This site posed the problem of covering exposed nonpolar side chains while accommodating the charged ones beside them. The target was a mitochondrial thiosulfate sulfurtransferase from Nymphalinae butterflies, possibly a single domain of it. Nothing was measured: all structures and binding effects were computed.

Target sequence: MLRSIFKRPIYNSAIQLFKFLSIQTEKPIRNNYYTNCKIRREIIHVDVFRQFSTKQPRFEEVIVDYDYVKKATTNENILLIDVREPDEIKELGKIPNSVNIPLGNVSTALGTMTEKEFQKLYQIKKPSEDAEIIFYCMSGKRSGMAQQNAFNLGYKNVKNYLGSWIEWSSKMQ

Starting binder: SEEEEIREELEMVEELLRAARNAIRALRRMLRKAKSPSTARDVRELLEDYRRKERRLERMYAEIAAQ

Backbone model:
């Protein structure tokens, strides 16, 4: 029997706000809040409508959380890219071992830039299309765009740290 | 039970509220660190946005709790 969840429009709004806020909790939201198929369909429908007005509606974004990124900072097989402008990093700090490629440069750096140019500019080997790449920014918005740009260039294993610098800095302190 | 469902809904909103408040604290610290006018403006806009999100979650909590 369907739970009374479908009789409470407010509950659907909380799930919408979860995705809209780009908020990572200390514990994952339990699957039982999201396992009802009608709630899942309502979330997807509303998200597509809002994304069509502000984001691309058909993009399927792979999202990672704080604990995943924390482990990634010490994994040499994972490239962590900060797509903020250099002044944001200078003034506010960065995630350890991240490489700064501002959003406007991502398509050139990962697309047409030669391996020699990439290594000279960023001091690392240009990633292959199979490499695991995690993008982050201040709030997760720019890094979602970077993820899509890299996906469109053929990079198959691209992820968005949605909590980004806001979340990282909240847990660092 | 209906009471258990309400409790689970309140717990979910409480977790989201906690996360939003943590983000607001981080944004306030960033605002104190920001030196350039453009960085400060961007952080201030994010802070205002997160405060709106917090207020939405508080209203949602109250509405669920009133059931």
């Amino acid at each position: 029997m369907l739970r009374s969840i479908f009789k409470r429009p407010i509950y659907n709004s909380a799930i919408q706000l979860f995705k809209f806020l780009s908020i990572q909790t200390e514990k994952p939201i339990r699957n039982n809040y999201y396992t009802n198929c009608k709630i899942r369909r309502e979330i997807i429908h509303v998200d597509v409508f809002r994304q069509f007005s502000t984001k691309q509606p058909r993009f399927e974004e792979v999202i990672v959380d704080y604990d995943y990124v924390k482990k990634a900072t010490t994994n040499e097989n994972i490239l962590l890219i900060d797509v903020r402008e250099p002044d944001e990093i200078k003034e506010l700090g960065k995630i350890p071992n991240s490489v700064n490629i501002p959003l406007g440069n991502v398509s050139t750096a990962l697309g047409t830039m030669t391996e020699k140019e990439f290594q000279k500019l960023y001091q690392i080997k240009k990633p292959s299309e199979d490499a695991e790449i995690i993008f982050y920014c201040m709030s997760g918005k720019r890094s979602g765009m970077a993820q899509q740009n890299a996906f469109n260039l053929g990079y198959k294993n691209v992820k968005n740290y949605l909590g980004s610098w806001i979340e990282w800095s909240s847990k660092m302190q | 039970s209906e009471e258990e469902e309400i409790r689970e809904e309140l717990e979910m909103v409480e977790e989201l509220l906690r996360a939003a408040r943590n983000a607001i604290r981080a944004l306030r610290r960033m605002l104190r660190k920001a030196k350039s006018p453009s960085t400060a403006r961007d952080v201030r806009e994010l802070l205002e946005d997160y405060r709106r999100k917090e207020r939405r979650l508080e209203r949602m909590y109250a509405e669920i709790a009133a059931q």

The 67-residue binder formed two helices joined by a loop. It faced two hydrophobic patches on the target, Leu17/Phe18/Leu21 and Leu92/Met138/Trp165/Ile166, with target Arg3 and Glu91 at the margins. Each variant was compared with the reference, the best design up to that point. Mutated residues always belong to the binder, and their contact partners to the target.

## Variant 1: N22D, A26K

In the first helix, Asn22 grazed target Ser170 and Ala26 packed against it. The calculation strongly disfavored the variant. No reliable pose emerged, so the cause was uncertain, though lysine may have been too long for the space alanine occupied.

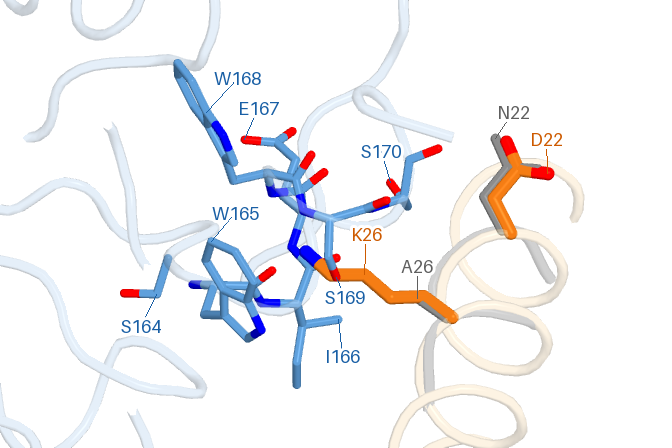
N22D and A26K overlaid on the earlier pose near target Ser164 to Ser170, with old side chains gray, new ones orange and target residues blue. Only one of the repeated predictions is pictured each time, with dashes for its possible hydrogen bonds; some don't hold up in repeat predictions, and the text doesn't count them.

## Variant 2: M30A, R56W

Met30 nestled among target Leu92, Met138, Trp165 and Ile166, while Arg56, in the second helix, brushed Leu17 and Phe20. Computed binding went down. In a shifted pose, Trp56 reached Leu21, but Ala30 retained only Leu92. Emptying the space that methionine had filled probably contributed.

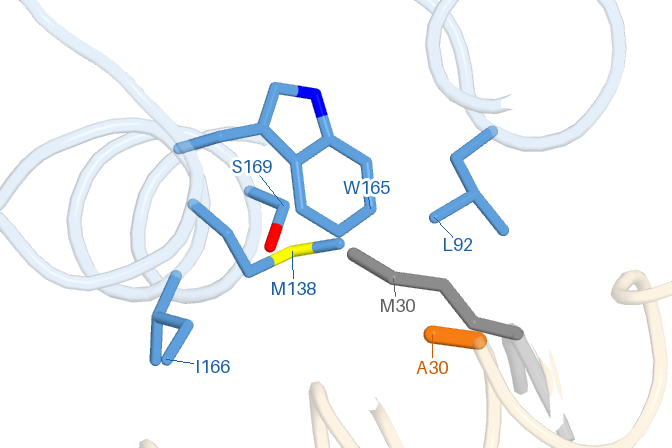
M30A with target Leu92, Met138, Trp165 and Ile166.

## Variant 3: A34K, L57V

Ala34, in the loop, lay at the edge of target Glu91 and Leu92, and Leu57 rested on Leu17 and Leu21. The pair was predicted to be tolerated, without improving on the reference. Lys34 found no lasting partner and Val57 only skimmed Leu21. New packing elsewhere, as the binder shifted, may have compensated.

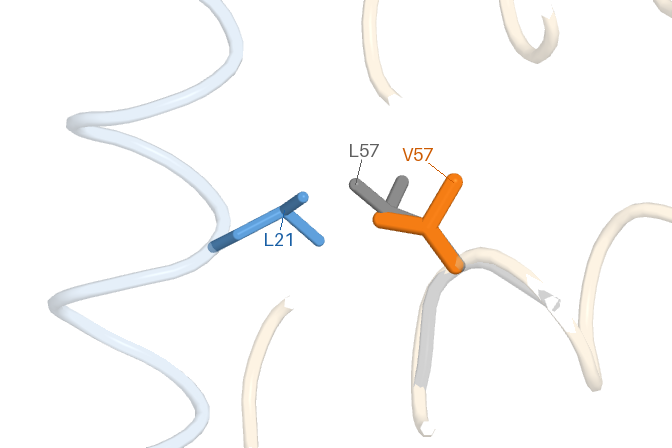
L57V near target Leu21, with the old binder overlaid on the new pose.

## Variant 4: L16A, R56V

Leu16 leaned on target Phe18, whereas Arg56 made glancing contact with Leu17 and Phe20. The result was a predicted gain, and this variant became the reference. Both new residues touched the target only lightly, but binder Glu9 gained a salt bridge to Arg3 and packing on Phe6. Smaller side chains may have let the helices settle differently.

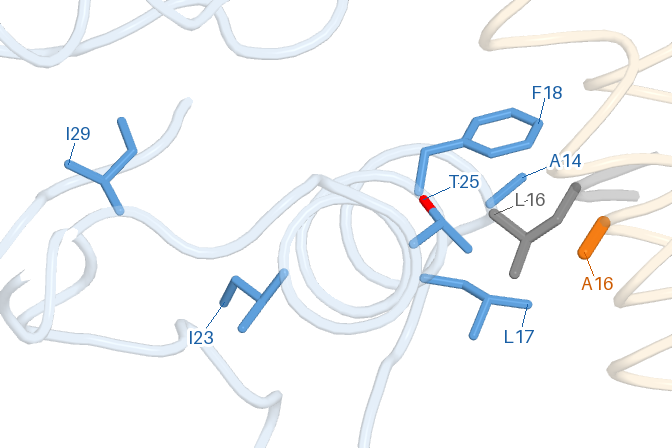
L16A beside target Ala14, Leu17 and Phe18.

## Variant 5: E9V, T39H

Glu9 now paired with target Arg3 and lay against Phe6. Thr39, early in the second helix, hydrogen-bonded to Glu91 and packed on it and Leu92. The variant scored far below the reference and gave no dependable pose. Valine could not form the salt bridge, and a histidine ring may have fitted poorly.

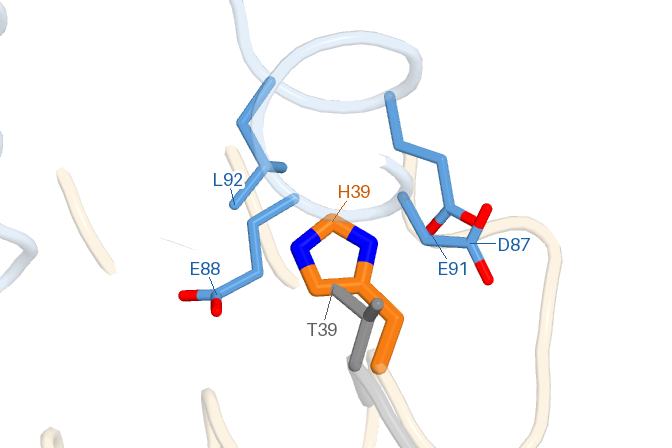
T39H overlaid on the earlier pose by target Asp87, Glu88, Glu91 and Leu92.

## Variant 6: A16M, Y50L

Ala16 lightly met target Ala14, Leu17 and Phe18, while Tyr50 spanned Phe18 and Ile166. A large predicted loss followed, with no trustworthy pose. Renewed bulk at position 16 may have undone the closer fit, or leucine may have been too short at 50.

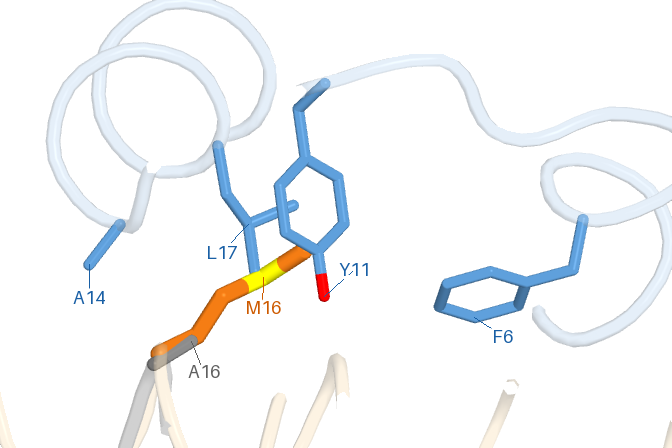
A16M overlaid on the earlier pose near target Tyr11, Ala14 and Leu17.

## Variant 7: L46M, L57H

Both leucines sat in the second helix, Leu46 on target Met138 and Leu57 on Leu17 and Leu21. Computed binding fell sharply. Met46 kept its partner, but His57 had none, and the shifted binder lost its Glu9 contacts. Polar histidine probably suited the leucine patch less well than valine had.

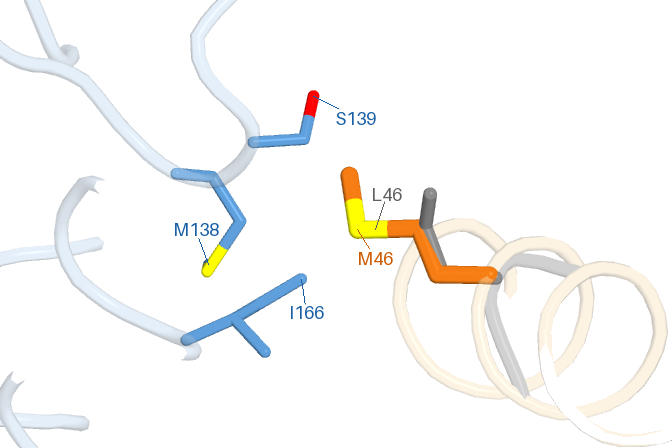
L46M near target Met138 and Ile166, with the old binder overlaid on the new pose.

## Variant 8: I6Q, S36Y

Ile6 just reached target Arg3, and loop residue Ser36 hydrogen-bonded to Glu91 through both backbone and side chain. The mutations were predicted to be very damaging. Gln6 packed on Arg3 and Tyr36 on Asp87 and Glu91, but only the backbone bond survived at 36. The added packing apparently could not replace a short, well-placed hydroxyl.

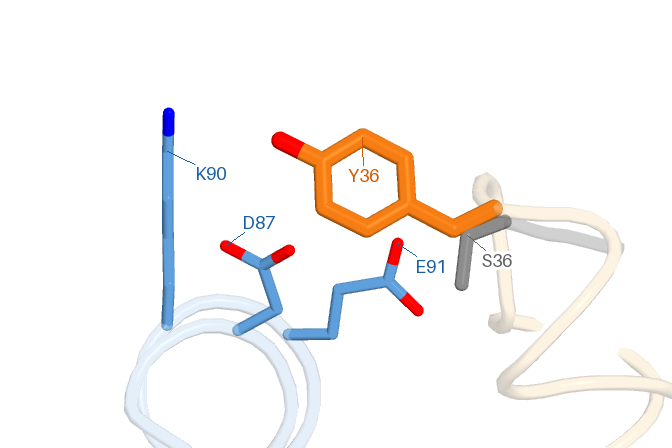
S36Y with target Asp87, Lys90 and Glu91.

## Variant 9: N22F, K53M

Asn22 sat at the fringe of target Ser170. Lys53 lay along Phe18 and Leu21 and hydrogen-bonded to Ser22. This variant was heavily disfavored by the calculation and could not be placed reliably. Methionine lacked lysine's hydrogen-bond donor, but both variants replacing Asn22 had now fared badly, so that position was also suspect.

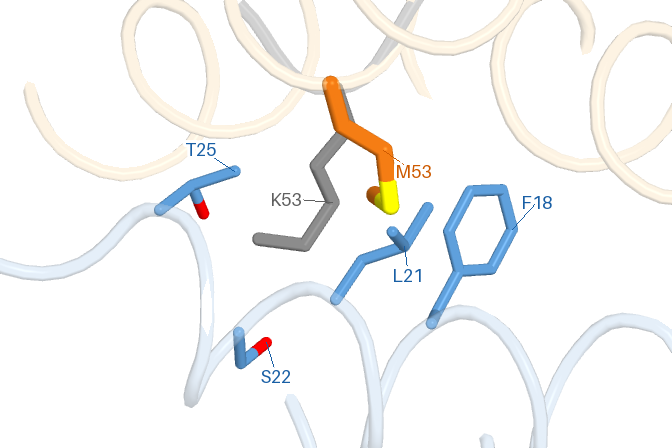
K53M overlaid on the earlier pose by target Phe18, Leu21 and Ser22.

## Variant 10: E15K, A34S

Glu15 grazed target Ala14, and Ala34 bordered Glu91 and Leu92. The variant scored below the reference. Both replacements stayed peripheral, and binder Lys35 stopped packing on Glu91. These small changes did not clearly explain the loss.

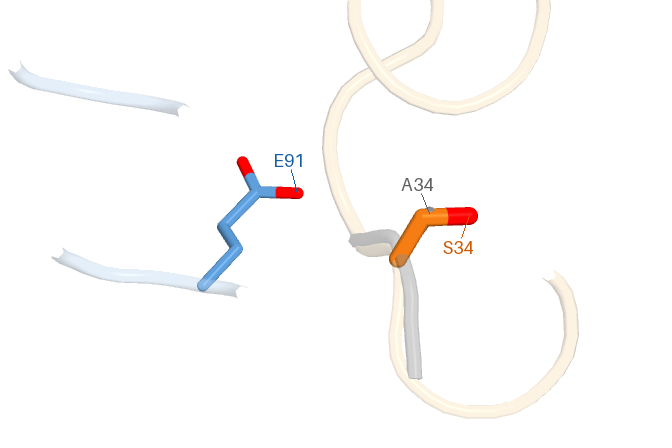
A34S next to target Glu91.

## Variant 11: M12E, T39I

Met12 packed against target Phe6 and Tyr11, while Thr39 touched Leu92 and hydrogen-bonded to Glu91. The combination was predicted to be advantageous and became the reference. In the shifted pose, Glu12 made little contact, but Ile39 packed across Asp87, Glu88, Glu91 and Leu92. Isoleucine, branched like threonine, plausibly covered leucine and the acids' carbon segments well enough to offset the lost hydrogen bond, although neither mutation was tested alone.

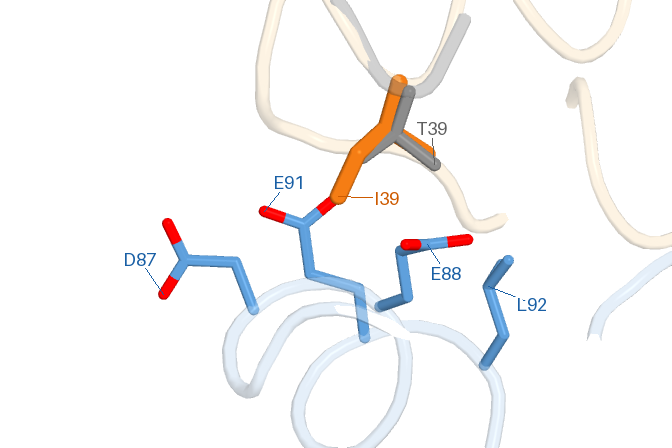
T39I among target Asp87, Glu88, Glu91 and Leu92.

## Variant 12: E2V, Y50R

Glu2 formed a salt bridge with target Arg3, and Tyr50 covered Phe18 and Ile166. Computed binding hardly changed, and the reference stayed. The pose shifted, with Val2 disengaged and Arg50 skimming Ser139 and Ile166. Neither original contact seemed essential here.

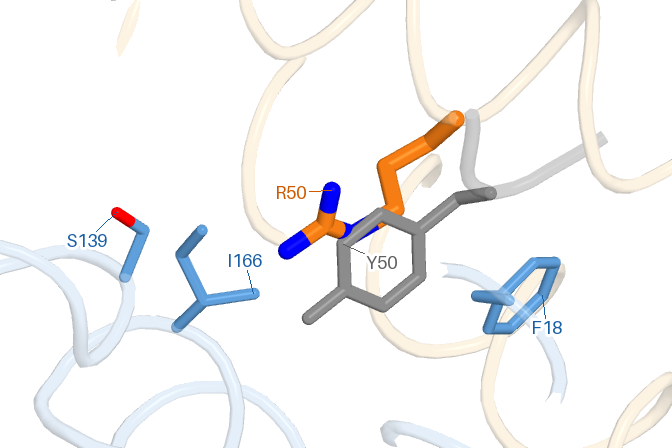
Y50R near target Phe18, Ser139 and Ile166.

## Variant 13: M30L, K33N

Met30 filled the hydrophobic patch around target Trp165, and Lys33 brushed Glu91 and Leu92. The predicted loss was large. As the binder shifted, Leu30 held only Trp165 and Asn33 lost contact. Together with the alanine variant, this suggested that the patch favored methionine's long, flexible, unbranched chain.

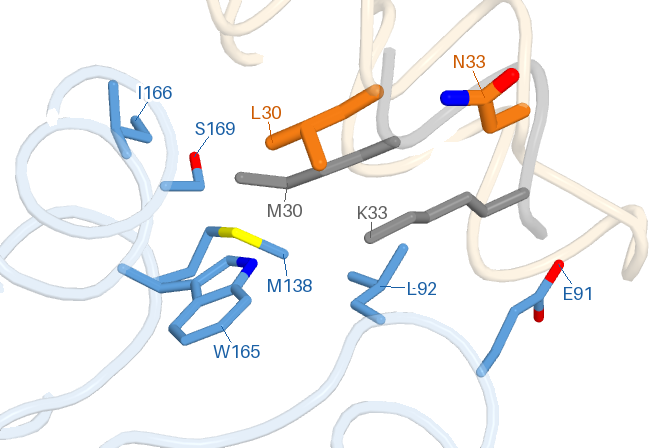
M30L and K33N with target Glu91, Leu92, Met138, Trp165 and Ile166.

## Variant 14: E8R, D42M

Neither Glu8, in the first helix, nor Asp42, in the second, had a steady target partner. The variant scored level with the reference and was set aside. Arg8 of the binder stayed free, while Met42 packed on Glu88 in a shifted pose, perhaps too peripherally to matter.

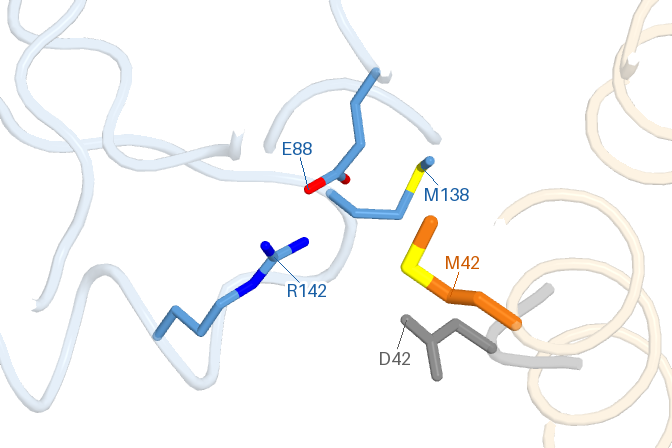
D42M near target Glu88, Met138 and Arg142.

## Variant 15: D42M, V43L

Like Asp42, neighboring Val43 made no persistent contact. The calculation was indifferent to this pair, so the reference stood. Met42 reached target Glu88 and Leu43 reached Met138. However, binder Arg29 lost its hydrogen bond to the Ser169 backbone and binder Ile39 left Leu92, possibly cancelling any benefit.

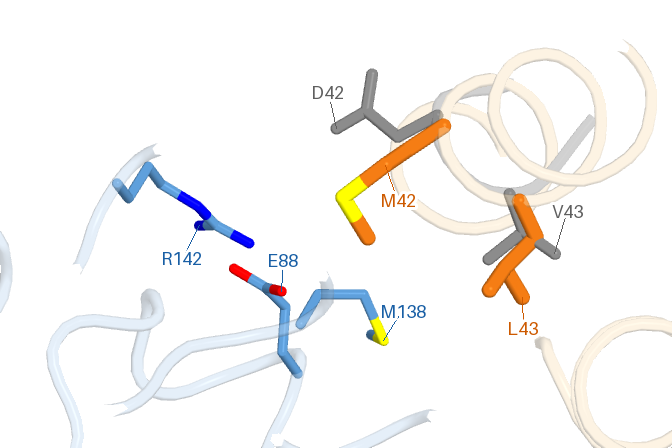
D42M and V43L with target Glu88, Met138 and Arg142.

## Variant 16: E2Y, A20I

Glu2 paired with target Arg3, and Ala20 packed on Phe18. Both mutations together were predicted to be tolerated but were not kept. The pose shifted, leaving Tyr2 without a partner and Ile20 still on Phe18. Extra bulk at position 20 seemed to add little.

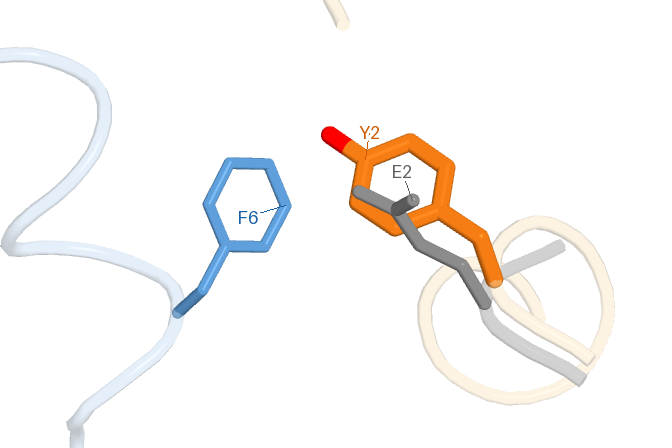
E2Y near target Phe6, with the old binder overlaid on the new pose.

## Variant 17: R29V, K53E

Arg29 hydrogen-bonded to the backbone of target Ser169, while Lys53 packed on Phe18 and bonded to Ser22. Computed binding stayed about the same, leaving the reference in place. Val29 grazed Gln173 and Glu53 had no steady partner. Because the binder adopted a different pose, this said little about those bonds in the original arrangement.

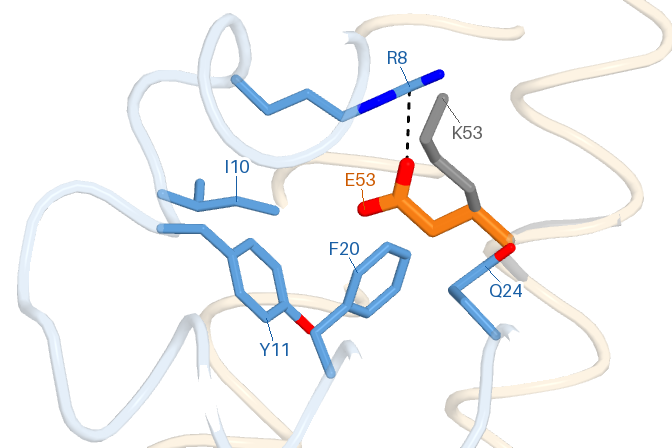
K53E near target Arg8, Tyr11 and Phe20, with the old binder overlaid on the new pose.

## What the predictions favored

The best design was variant 11, carrying M12E, L16A, T39I and R56V. It scored above the starting binder, with a confidently modelled interface.

Final binder: SEEEEIREELEEVEEALRAARNAIRALRRMLRKAKSPSIARDVRELLEDYRRKERVLERMYAEIAAQ

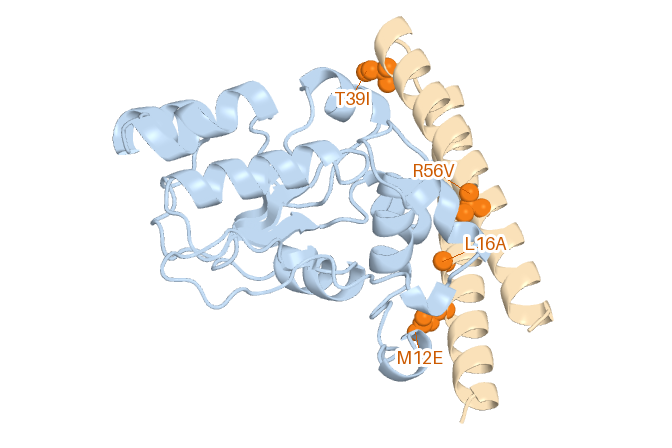
The final complex, with the target pale blue, the binder pale orange and side chains differing from the start as orange spheres.

The predictions favored a hydrophobic center: binder Met30 against target Leu92, Met138, Trp165 and Ile166, supported by binder Leu27 and Leu46, and an aliphatic residue at 57 facing target Leu17 and Leu21. Around target Glu91, they favored hydrogen bonds from the binder's Lys35 backbone and Ser36, with Ile39 packing alongside. Acidic residues in the binder's first helix complemented target Arg3 and Arg8, although Glu2 was replaceable. Smaller side chains at binder positions 16 and 56 were favored together.

Since mutations came in pairs, the cautions were provisional. The predictions argued against shortening or branching binder Met30, replacing Asn22, adding bulk at 16, 26 or 36, and placing histidine at 39 or 57. Extra packing at the rim brought no predicted gain.